# Nanobody mutations against an ABM domain-containing protein

The target is a bacterial ABM domain-containing protein: MLTVVAKLSAKPGRGDELAAILAEQVAAVVKAEPDCLVYRLHRSKKNPDLFLFYEQYRSDAAFDAHRKGPHLAAFRERRDPLVAGPPEVEFYLSSTD

The starting nanobody, numbered sequentially along its chain: QVQLVETGGGLVQTGGSLRLSCKASGRSIRDYVMGWFRQAPGKERDFVAKISWNGRTTTYADSVKGRFTISRDNASNMVYLLMNNLKPEDTAVYYCAAIYGGFSDAEDPEDYDYWGQGTQVTVSS

Predicted complex (target, then binder):
Amino acid sequence: MLTVVAKLSAKPGRGDELAAILAEQVAAVVKAEPDCLVYRLHRSKKNPDLFLFYEQYRSDAAFDAHRKGPHLAAFRERRDPLVAGPPEVEFYLSSTD
Amino acid sequence: QVQLVETGGGLVQTGGSLRLSCKASGRSIRDYVMGWFRQAPGKERDFVAKISWNGRTTTYADSVKGRFTISRDNASNMVYLLMNNLKPEDTAVYYCAAIYGGFSDAEDPEDYDYWGQGTQVTVSS
């Protein structure tokens, strides 16, 4: 099981526009990817332009399929004019259970 | 879709220098981590260097640290590898590689989605 933390920043003041697109992305991933076990979007309490995804995948291969999938490619194109840069991604393994 | 083409390889004597270039097309590399790998005959494709999407962080294999410098020019969609003080063990095909996103630990070949065809570097004794 792979845990992924991804942070994504909107351009200044574009947070609400990005949020709408990311909500659609979450719905699409949850519907289309059974091996993506957790896919939760969060917005920073202090910075409305900063977002965090908390994600869990059954395997490394499941995450690779997610990032290469046509759903994500289409959303990446839509969000590109609104983001300050690409997602910053960190990987974790469960150390409990 | 990103296409990568390496140039600047060739034959050079021990102690010499070369500058490799990687031209990207299809998309801007602005949001990509860019890397250089090399493969000697009969060997695995080995990590050489990478540069973060914003250019602020560079990482080098221990064998090239202090001798090689990776750089990028996002405006021209170019990545470079300046290779100084070349040694016979640097002889290899050098590949430019790219992955979308801020992946700070992308040092294995399987981490990268896009690859060039490679350019030969030969360092003679």

Every structure and binding outcome here comes from computation, not experiment.

## W53E

How does the W53E candidate bind compared with the starting sequence?

Prediction: Much more weakly. In the binder's CDR2, W53 rests on the target's G85 and P86 and hydrogen-bonds to E88. Glutamate gives no reliable pose, perhaps because it removes the ring and brings negative charge near E88. The starting design remains the parent sequence.

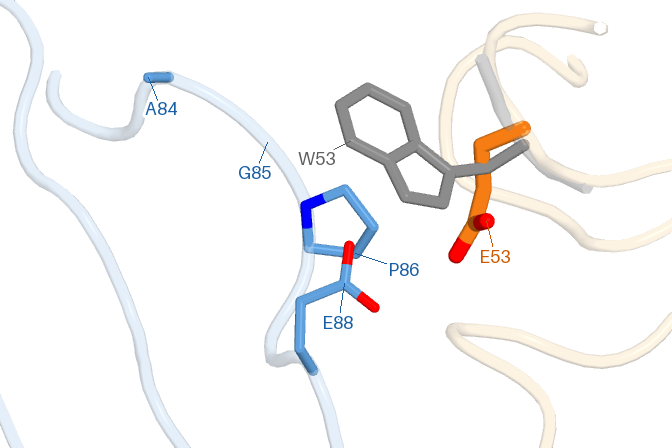
W53E laid onto the earlier pose near A84, G85, P86 and E88, with the old side chain gray, the new one orange and target residues blue. Only one of the repeated predictions is pictured each time, with dashes for its possible hydrogen bonds; some don't hold up in repeat predictions, and the text doesn't count them.

## R27L

Does R27L leave the target bound more firmly than the parent sequence does?

Prediction: No, less firmly. R27, in CDR1, forms a salt bridge with the target's E77. Uncharged leucine cannot supply that pairing, which may explain why this candidate's placement is uncertain. R27 stays.

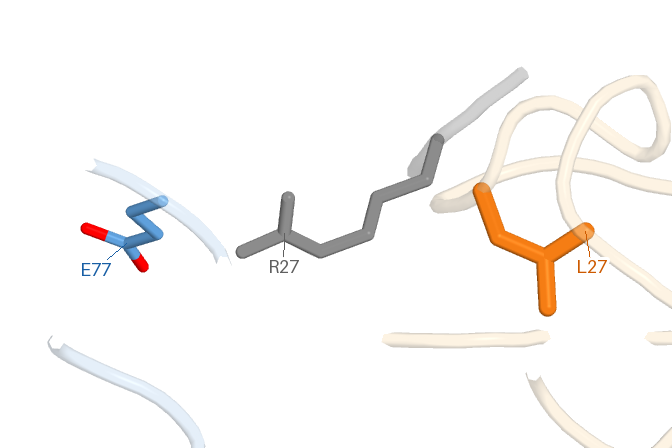
R27L beside the target's E77.

## G102Y

Does G102Y damage the interface?

Prediction: Yes, binding likely suffers greatly. G102, in CDR3, makes backbone-to-backbone hydrogen bonds with the target's P87 and V89. With tyrosine, no dependable pose emerges. Such close backbone pairing probably leaves little room for a side chain, and glycine is retained.

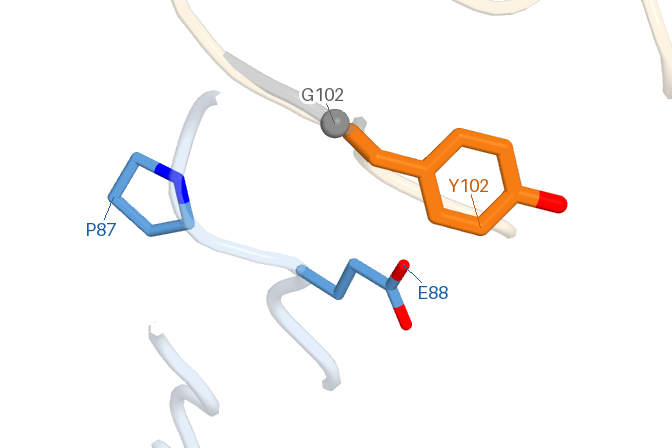
G102Y with the target's P87 and E88.

## D31M

How does the D31M candidate compare with the parent sequence in binding?

Prediction: It binds more tightly. In CDR1, D31 touches the target's P86 but sits near the like-charged D80. Methionine lies against D80, G85 and P86, plausibly replacing repulsion with useful packing. The binder's Y100 gains a hydrogen bond to D80 and loses contact with P87, while its R30 approaches the target's similarly positive K11. D31M enters the parent sequence.

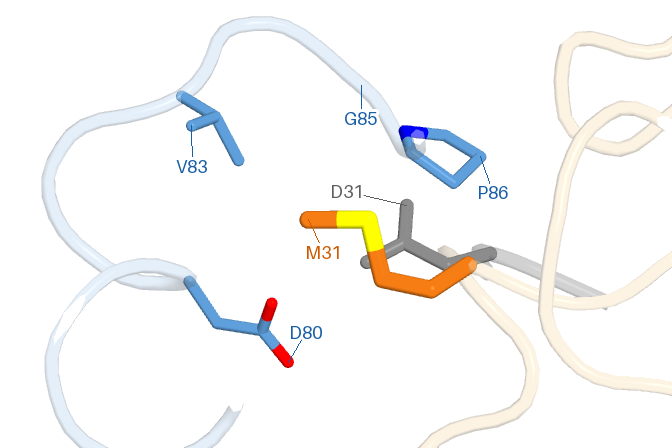
D31M among the target's D80, V83, G85 and P86.

## Y100L

Is the target held more firmly with Y100L?

Prediction: No, far less firmly. Y100, in CDR3, packs against the target's R76 and D80 and hydrogen-bonds to D80. Leucine keeps only the R76 contact, and the binder's D113 loses its salt bridge to the target's K68. Tyrosine's reach and polar tip both seem useful, and it stays.

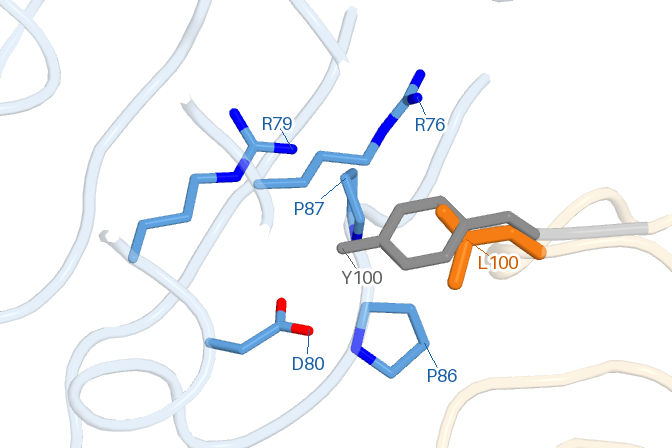
Y100L near the target's R76, D80 and P86.

## W53D

Does W53D harm binding to the target?

Prediction: Yes, binding likely suffers. W53 now covers the target's A84, G85, P86 and E88, with a hydrogen bond to E88. Aspartate touches only P86, and the binder's G102 loses its backbone bond to V89. New contacts from the binder's R27 to E77 and Y100 to P87 apparently cannot make up for the missing ring. W53 is kept.

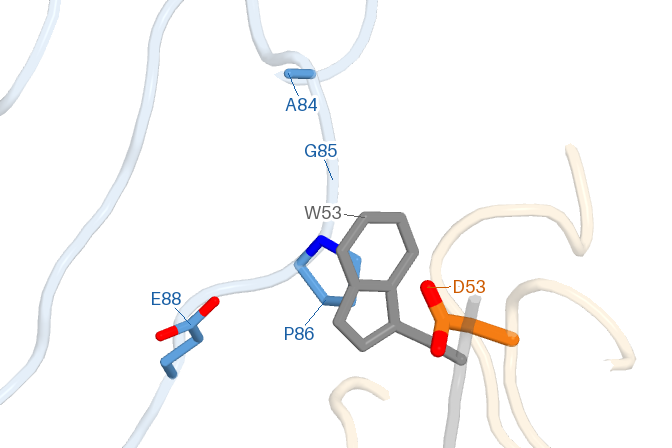
W53D beside the target's A84, G85, P86 and E88.

## M31D and G101P

How does a candidate carrying M31D and G101P bind relative to the parent sequence?

Prediction: Much more weakly. The pose becomes unreliable. Aspartate undoes the favorable mutation at 31, where methionine meets the target's D80, G85 and P86. G101 only grazes the target's P86 and P87, but proline could restrict the CDR3 backbone beside G102. Its share of the loss is unknown, and neither mutation is kept.

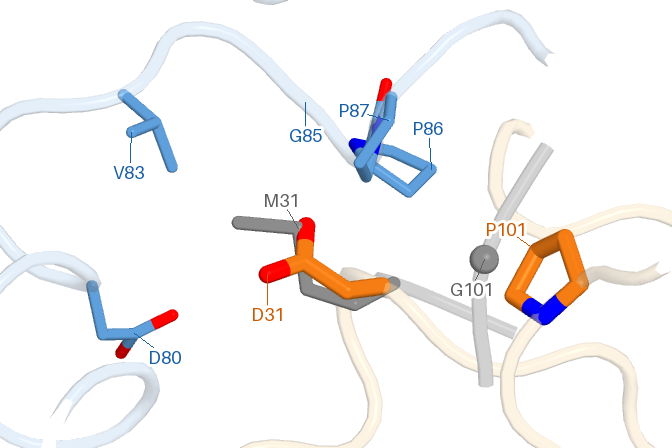
M31D and G101P near the target's D80, G85, P86 and P87.

## M31Y and Y100W

Do M31Y and Y100W together give a firmer hold on the target?

Prediction: No, a far weaker one. In the parent sequence, M31 and Y100 both contact the target's D80, and the candidate finds no convincing pose. Enlarging both may crowd that spot, and tryptophan lacks tyrosine's hydroxyl, but the two effects cannot be separated. Both mutations are dropped.

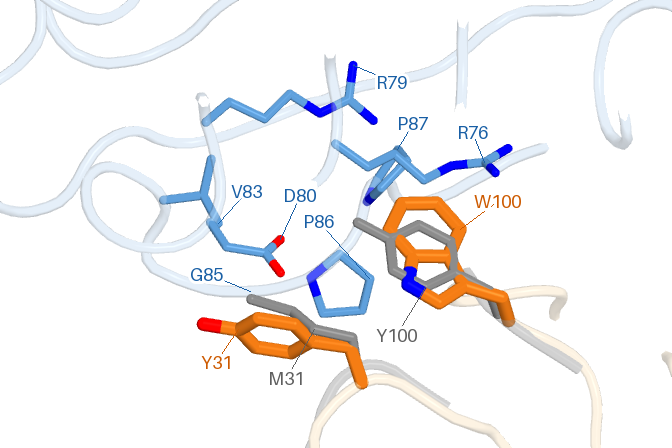
M31Y and Y100W around the target's R76, D80 and P86.

## Y100H

Does Y100H weaken the interface?

Prediction: Yes, binding likely declines. Histidine lies against the target's R76 and hydrogen-bonds to it, but gives up tyrosine's packing and hydrogen bond with D80. The binder's G102 also loses its backbone bond to V89. A smaller polar ring seems only a partial substitute, so Y100 remains.

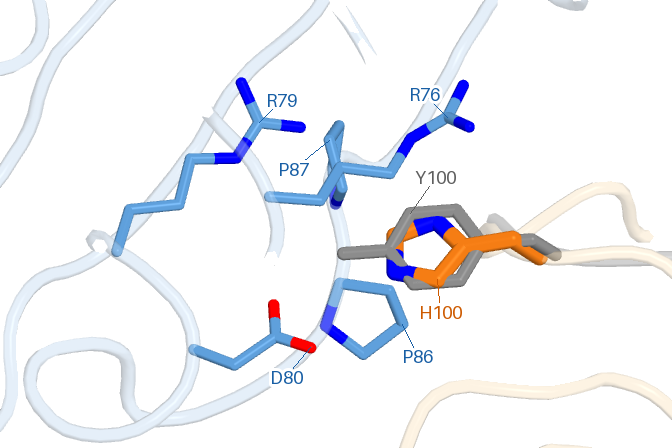
Y100H with the target's R76, D80 and P86.

## R27K and D108E

How does binding with R27K and D108E compare with the parent sequence?

Prediction: It is tighter. Lysine preserves the salt bridge that arginine makes to the target's E77. Position 108, in CDR3, has no persistent target contact with either acid. The contacts do not explain the gain, and neither mutation can be credited alone. Both are carried forward.

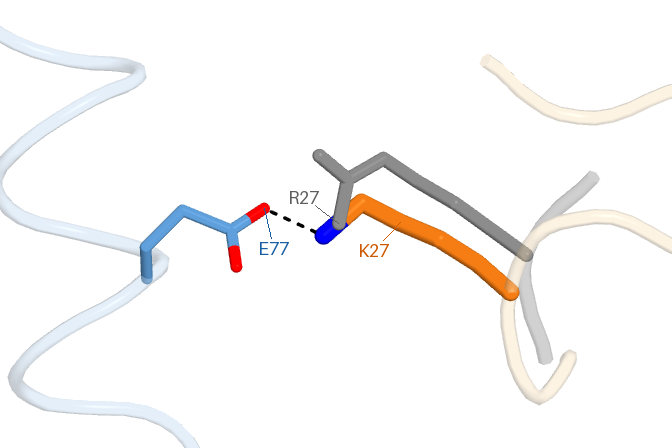
R27K beside the target's E77.

## A106V

Does A106V leave the target more firmly bound?

Prediction: Yes, more firmly. Neither alanine nor valine at this CDR3 position contacts the target consistently, but the binder's I99 now rests against the target's R67. The branched side chain may help shape the loop, an indirect effect. A106V joins the parent sequence.

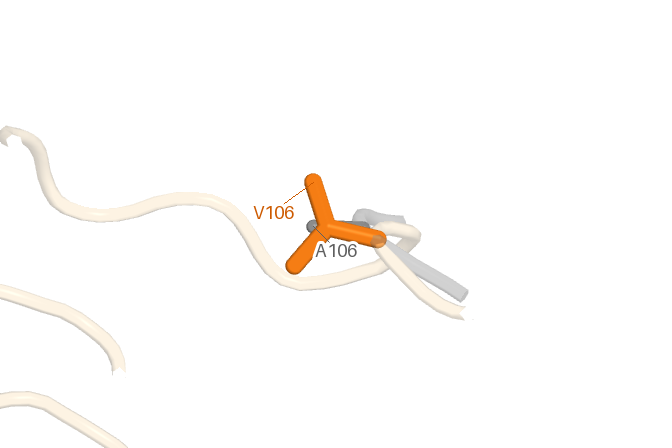
A106V, with no target residue close enough to be drawn.

## W53F

Does W53F damage the interface?

Prediction: No, binding likely holds at about the same level. Phenylalanine still lies on the target's P86 and E88, although it gives up tryptophan's contacts with A84 and G85 and the hydrogen bond to E88. Since both acids fare poorly here, an aromatic face seems to matter more than that bond. The parent sequence keeps W53.

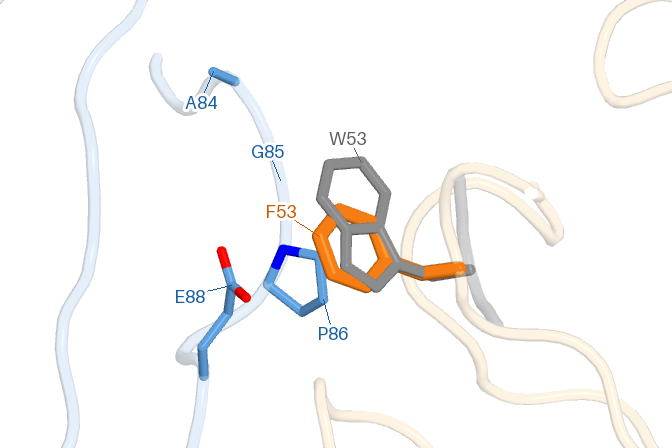
W53F against the target's A84, G85, P86 and E88.

## I99Y and D111Q

How does the candidate with I99Y and D111Q bind compared with the parent sequence?

Prediction: More weakly. In CDR3, Y99 packs against the target's R67 as isoleucine does. D111 only brushes R67, whereas Q111 makes a backbone hydrogen bond to it, as does the binder's Y100. However, three binder-to-target contacts vanish: W53 packing with E88, Y100 with P86, and the G102 backbone bond to V89. The gains at R67 may come at their expense, through either mutation or both. Neither is kept.

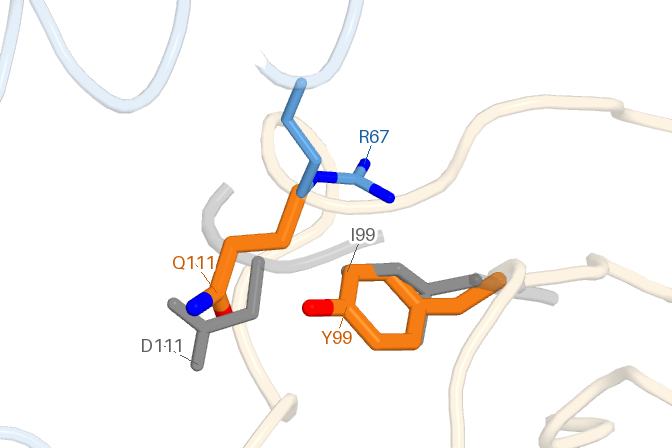
I99Y and D111Q around the target's R67.

## K27R and M31D

Is the target bound more firmly with K27R and M31D?

Prediction: No, far less firmly. R27 keeps the salt bridge to the target's E77. M31 covers the target's D80, V83, G85 and P86, while aspartate packs only against P86 and again faces the charge of D80. The binder's R30 and Y100 lose hydrogen bonds to D80, and W53 leaves A84. The earlier result for D31M alone points to position 31 as a likely cause. The parent sequence stands.

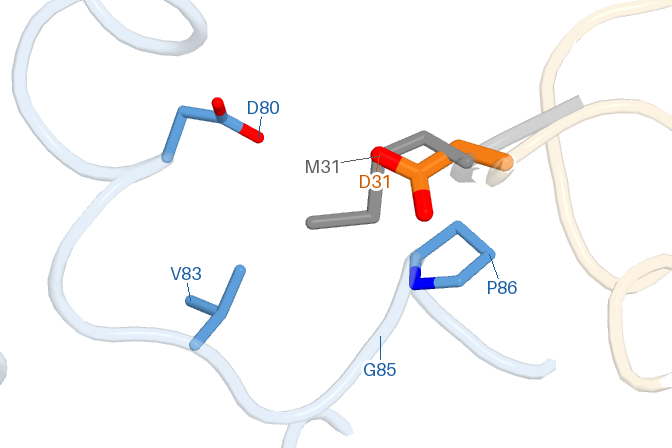
M31D among the target's D80, V83, G85 and P86.

## F103P

Does F103P impair binding?

Prediction: Yes, likely by a large margin. F103, in CDR3, sits on a hydrophobic patch formed by the target's F63, V89 and F91. Proline reaches only F91. The binder's W53 also loses its hold on E88, and I99 its contact with R67, suggesting that the phenyl ring anchors the wider interface. F103 stays.

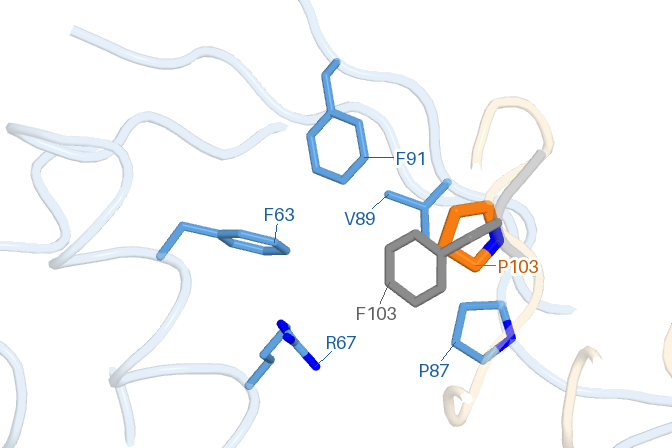
F103P at the target's F63, V89 and F91.

## Y100K

How does the Y100K candidate bind relative to the parent sequence?

Prediction: Much more weakly. Lysine forms a salt bridge with the target's D80 but loses tyrosine's packing against R76, D80 and P86. The binder's R30 moves away from the like-charged K11 yet loses its bond to the D80 backbone, and W53 parts from A84. A charge pair apparently cannot replace the fit of the ring, so Y100 is retained.

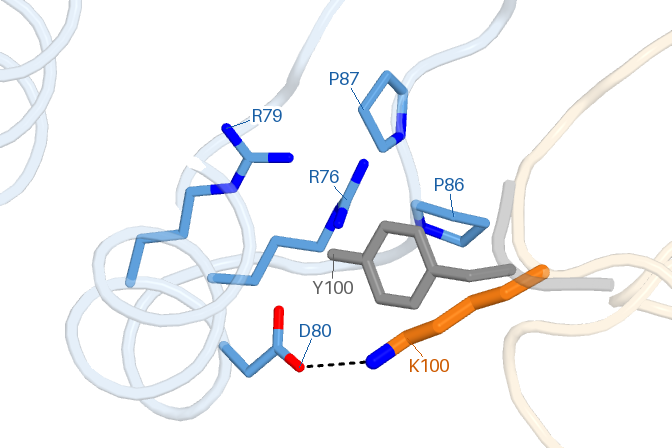
Y100K near the target's R76, D80 and P86.

## G102A and D113E

Do G102A and D113E make the target more firmly bound?

Prediction: No, much less firmly. A102 keeps the backbone bond to the target's P87 and touches E88, but loses the bond to V89. In CDR3, D113 forms salt bridges with the target's R67 and K68, while glutamate bridges only R67 and merely rests against K68. The binder's D111 gains a backbone bond to R67, but W53 loses A84 and E88. Either mutation could contribute, and both are discarded.

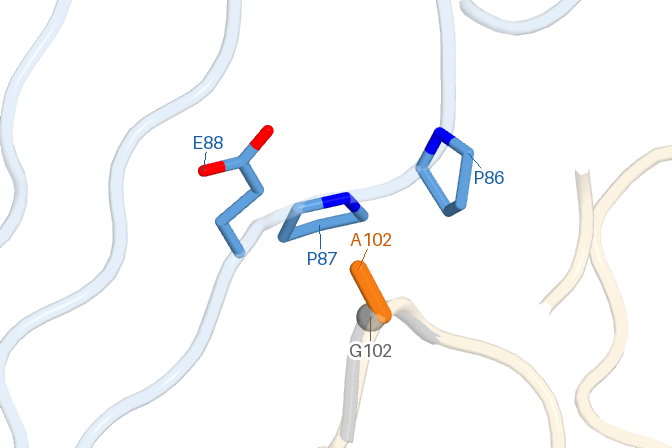
G102A beside the target's P86, P87 and E88.

## F103Q

Does F103Q damage the interface?

Prediction: Yes, binding likely suffers greatly. Glutamine makes no lasting target contact, abandoning the target's F63, V89 and F91. As with proline, the binder's W53 loses E88 and I99 loses R67. This patch appears to need a large nonpolar side chain, and F103 remains.

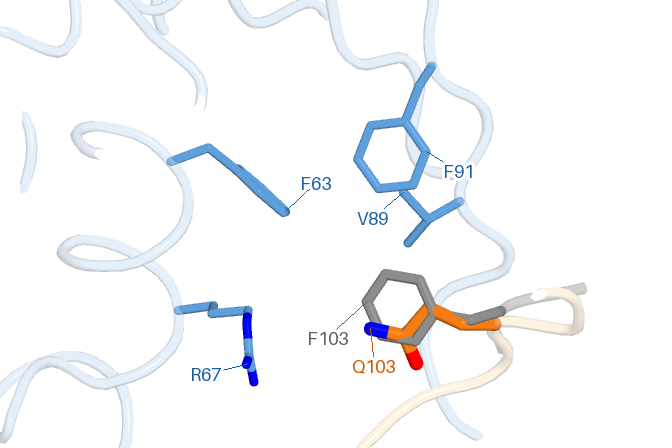
F103Q near the target's F63, V89 and F91.

## Y100T and D113A

How does a candidate with Y100T and D113A compare with the parent sequence?

Prediction: It binds much more weakly. No trustworthy pose is found. Threonine is probably too short to span the target's R76, D80 and P86 as tyrosine does, and alanine cannot form aspartate's salt bridges with R67 and K68. Their separate costs are unknown, and neither is kept.

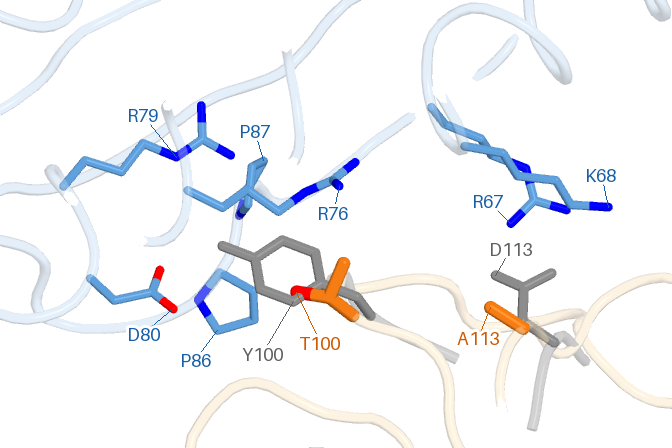
Y100T and D113A near the target's R67, K68, R76, D80 and P86.

## The final design and the target's preferences

The best design carries R27K, D31M, A106V and D108E. It is predicted to bind far better than the starting nanobody, with a confidently modelled interface.

Its sequence is: QVQLVETGGGLVQTGGSLRLSCKASGKSIRMYVMGWFRQAPGKERDFVAKISWNGRTTTYADSVKGRFTISRDNASNMVYLLMNNLKPEDTAVYYCAAIYGGFSDVEEPEDYDYWGQGTQVTVSS

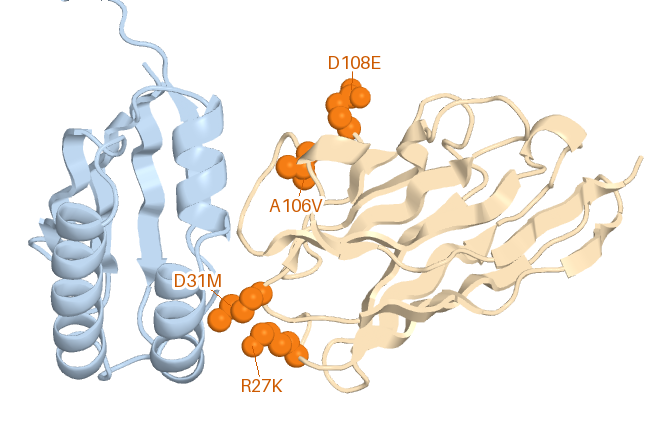
The final complex, with the target pale blue, the binder pale orange and the side chains that differ from the start as orange spheres.

The predictions favor three aromatic anchors on the binder: phenylalanine at 103 on the target's F63, V89 and F91; tyrosine at 100 across R76, D80 and P86; and tryptophan or phenylalanine at 53 over P86 and E88. Between the CDR3 anchors and the target, glycine at 102 allows backbone pairing with P87 and V89.

They also favor methionine at 31 beside the target's D80, a positive residue at 27 facing E77, and keeping aspartate at 113 opposite R67 and K68, although 113 is only ever changed alongside another position. Valine at 106 seems to help indirectly, with I99 meeting the target's R67.

The predictions argue against acids at 31 or 53, bulk at 102, and trading the rings at 100 or 103 for smaller or nonaromatic side chains, even when the trade offers a new hydrogen bond or salt bridge.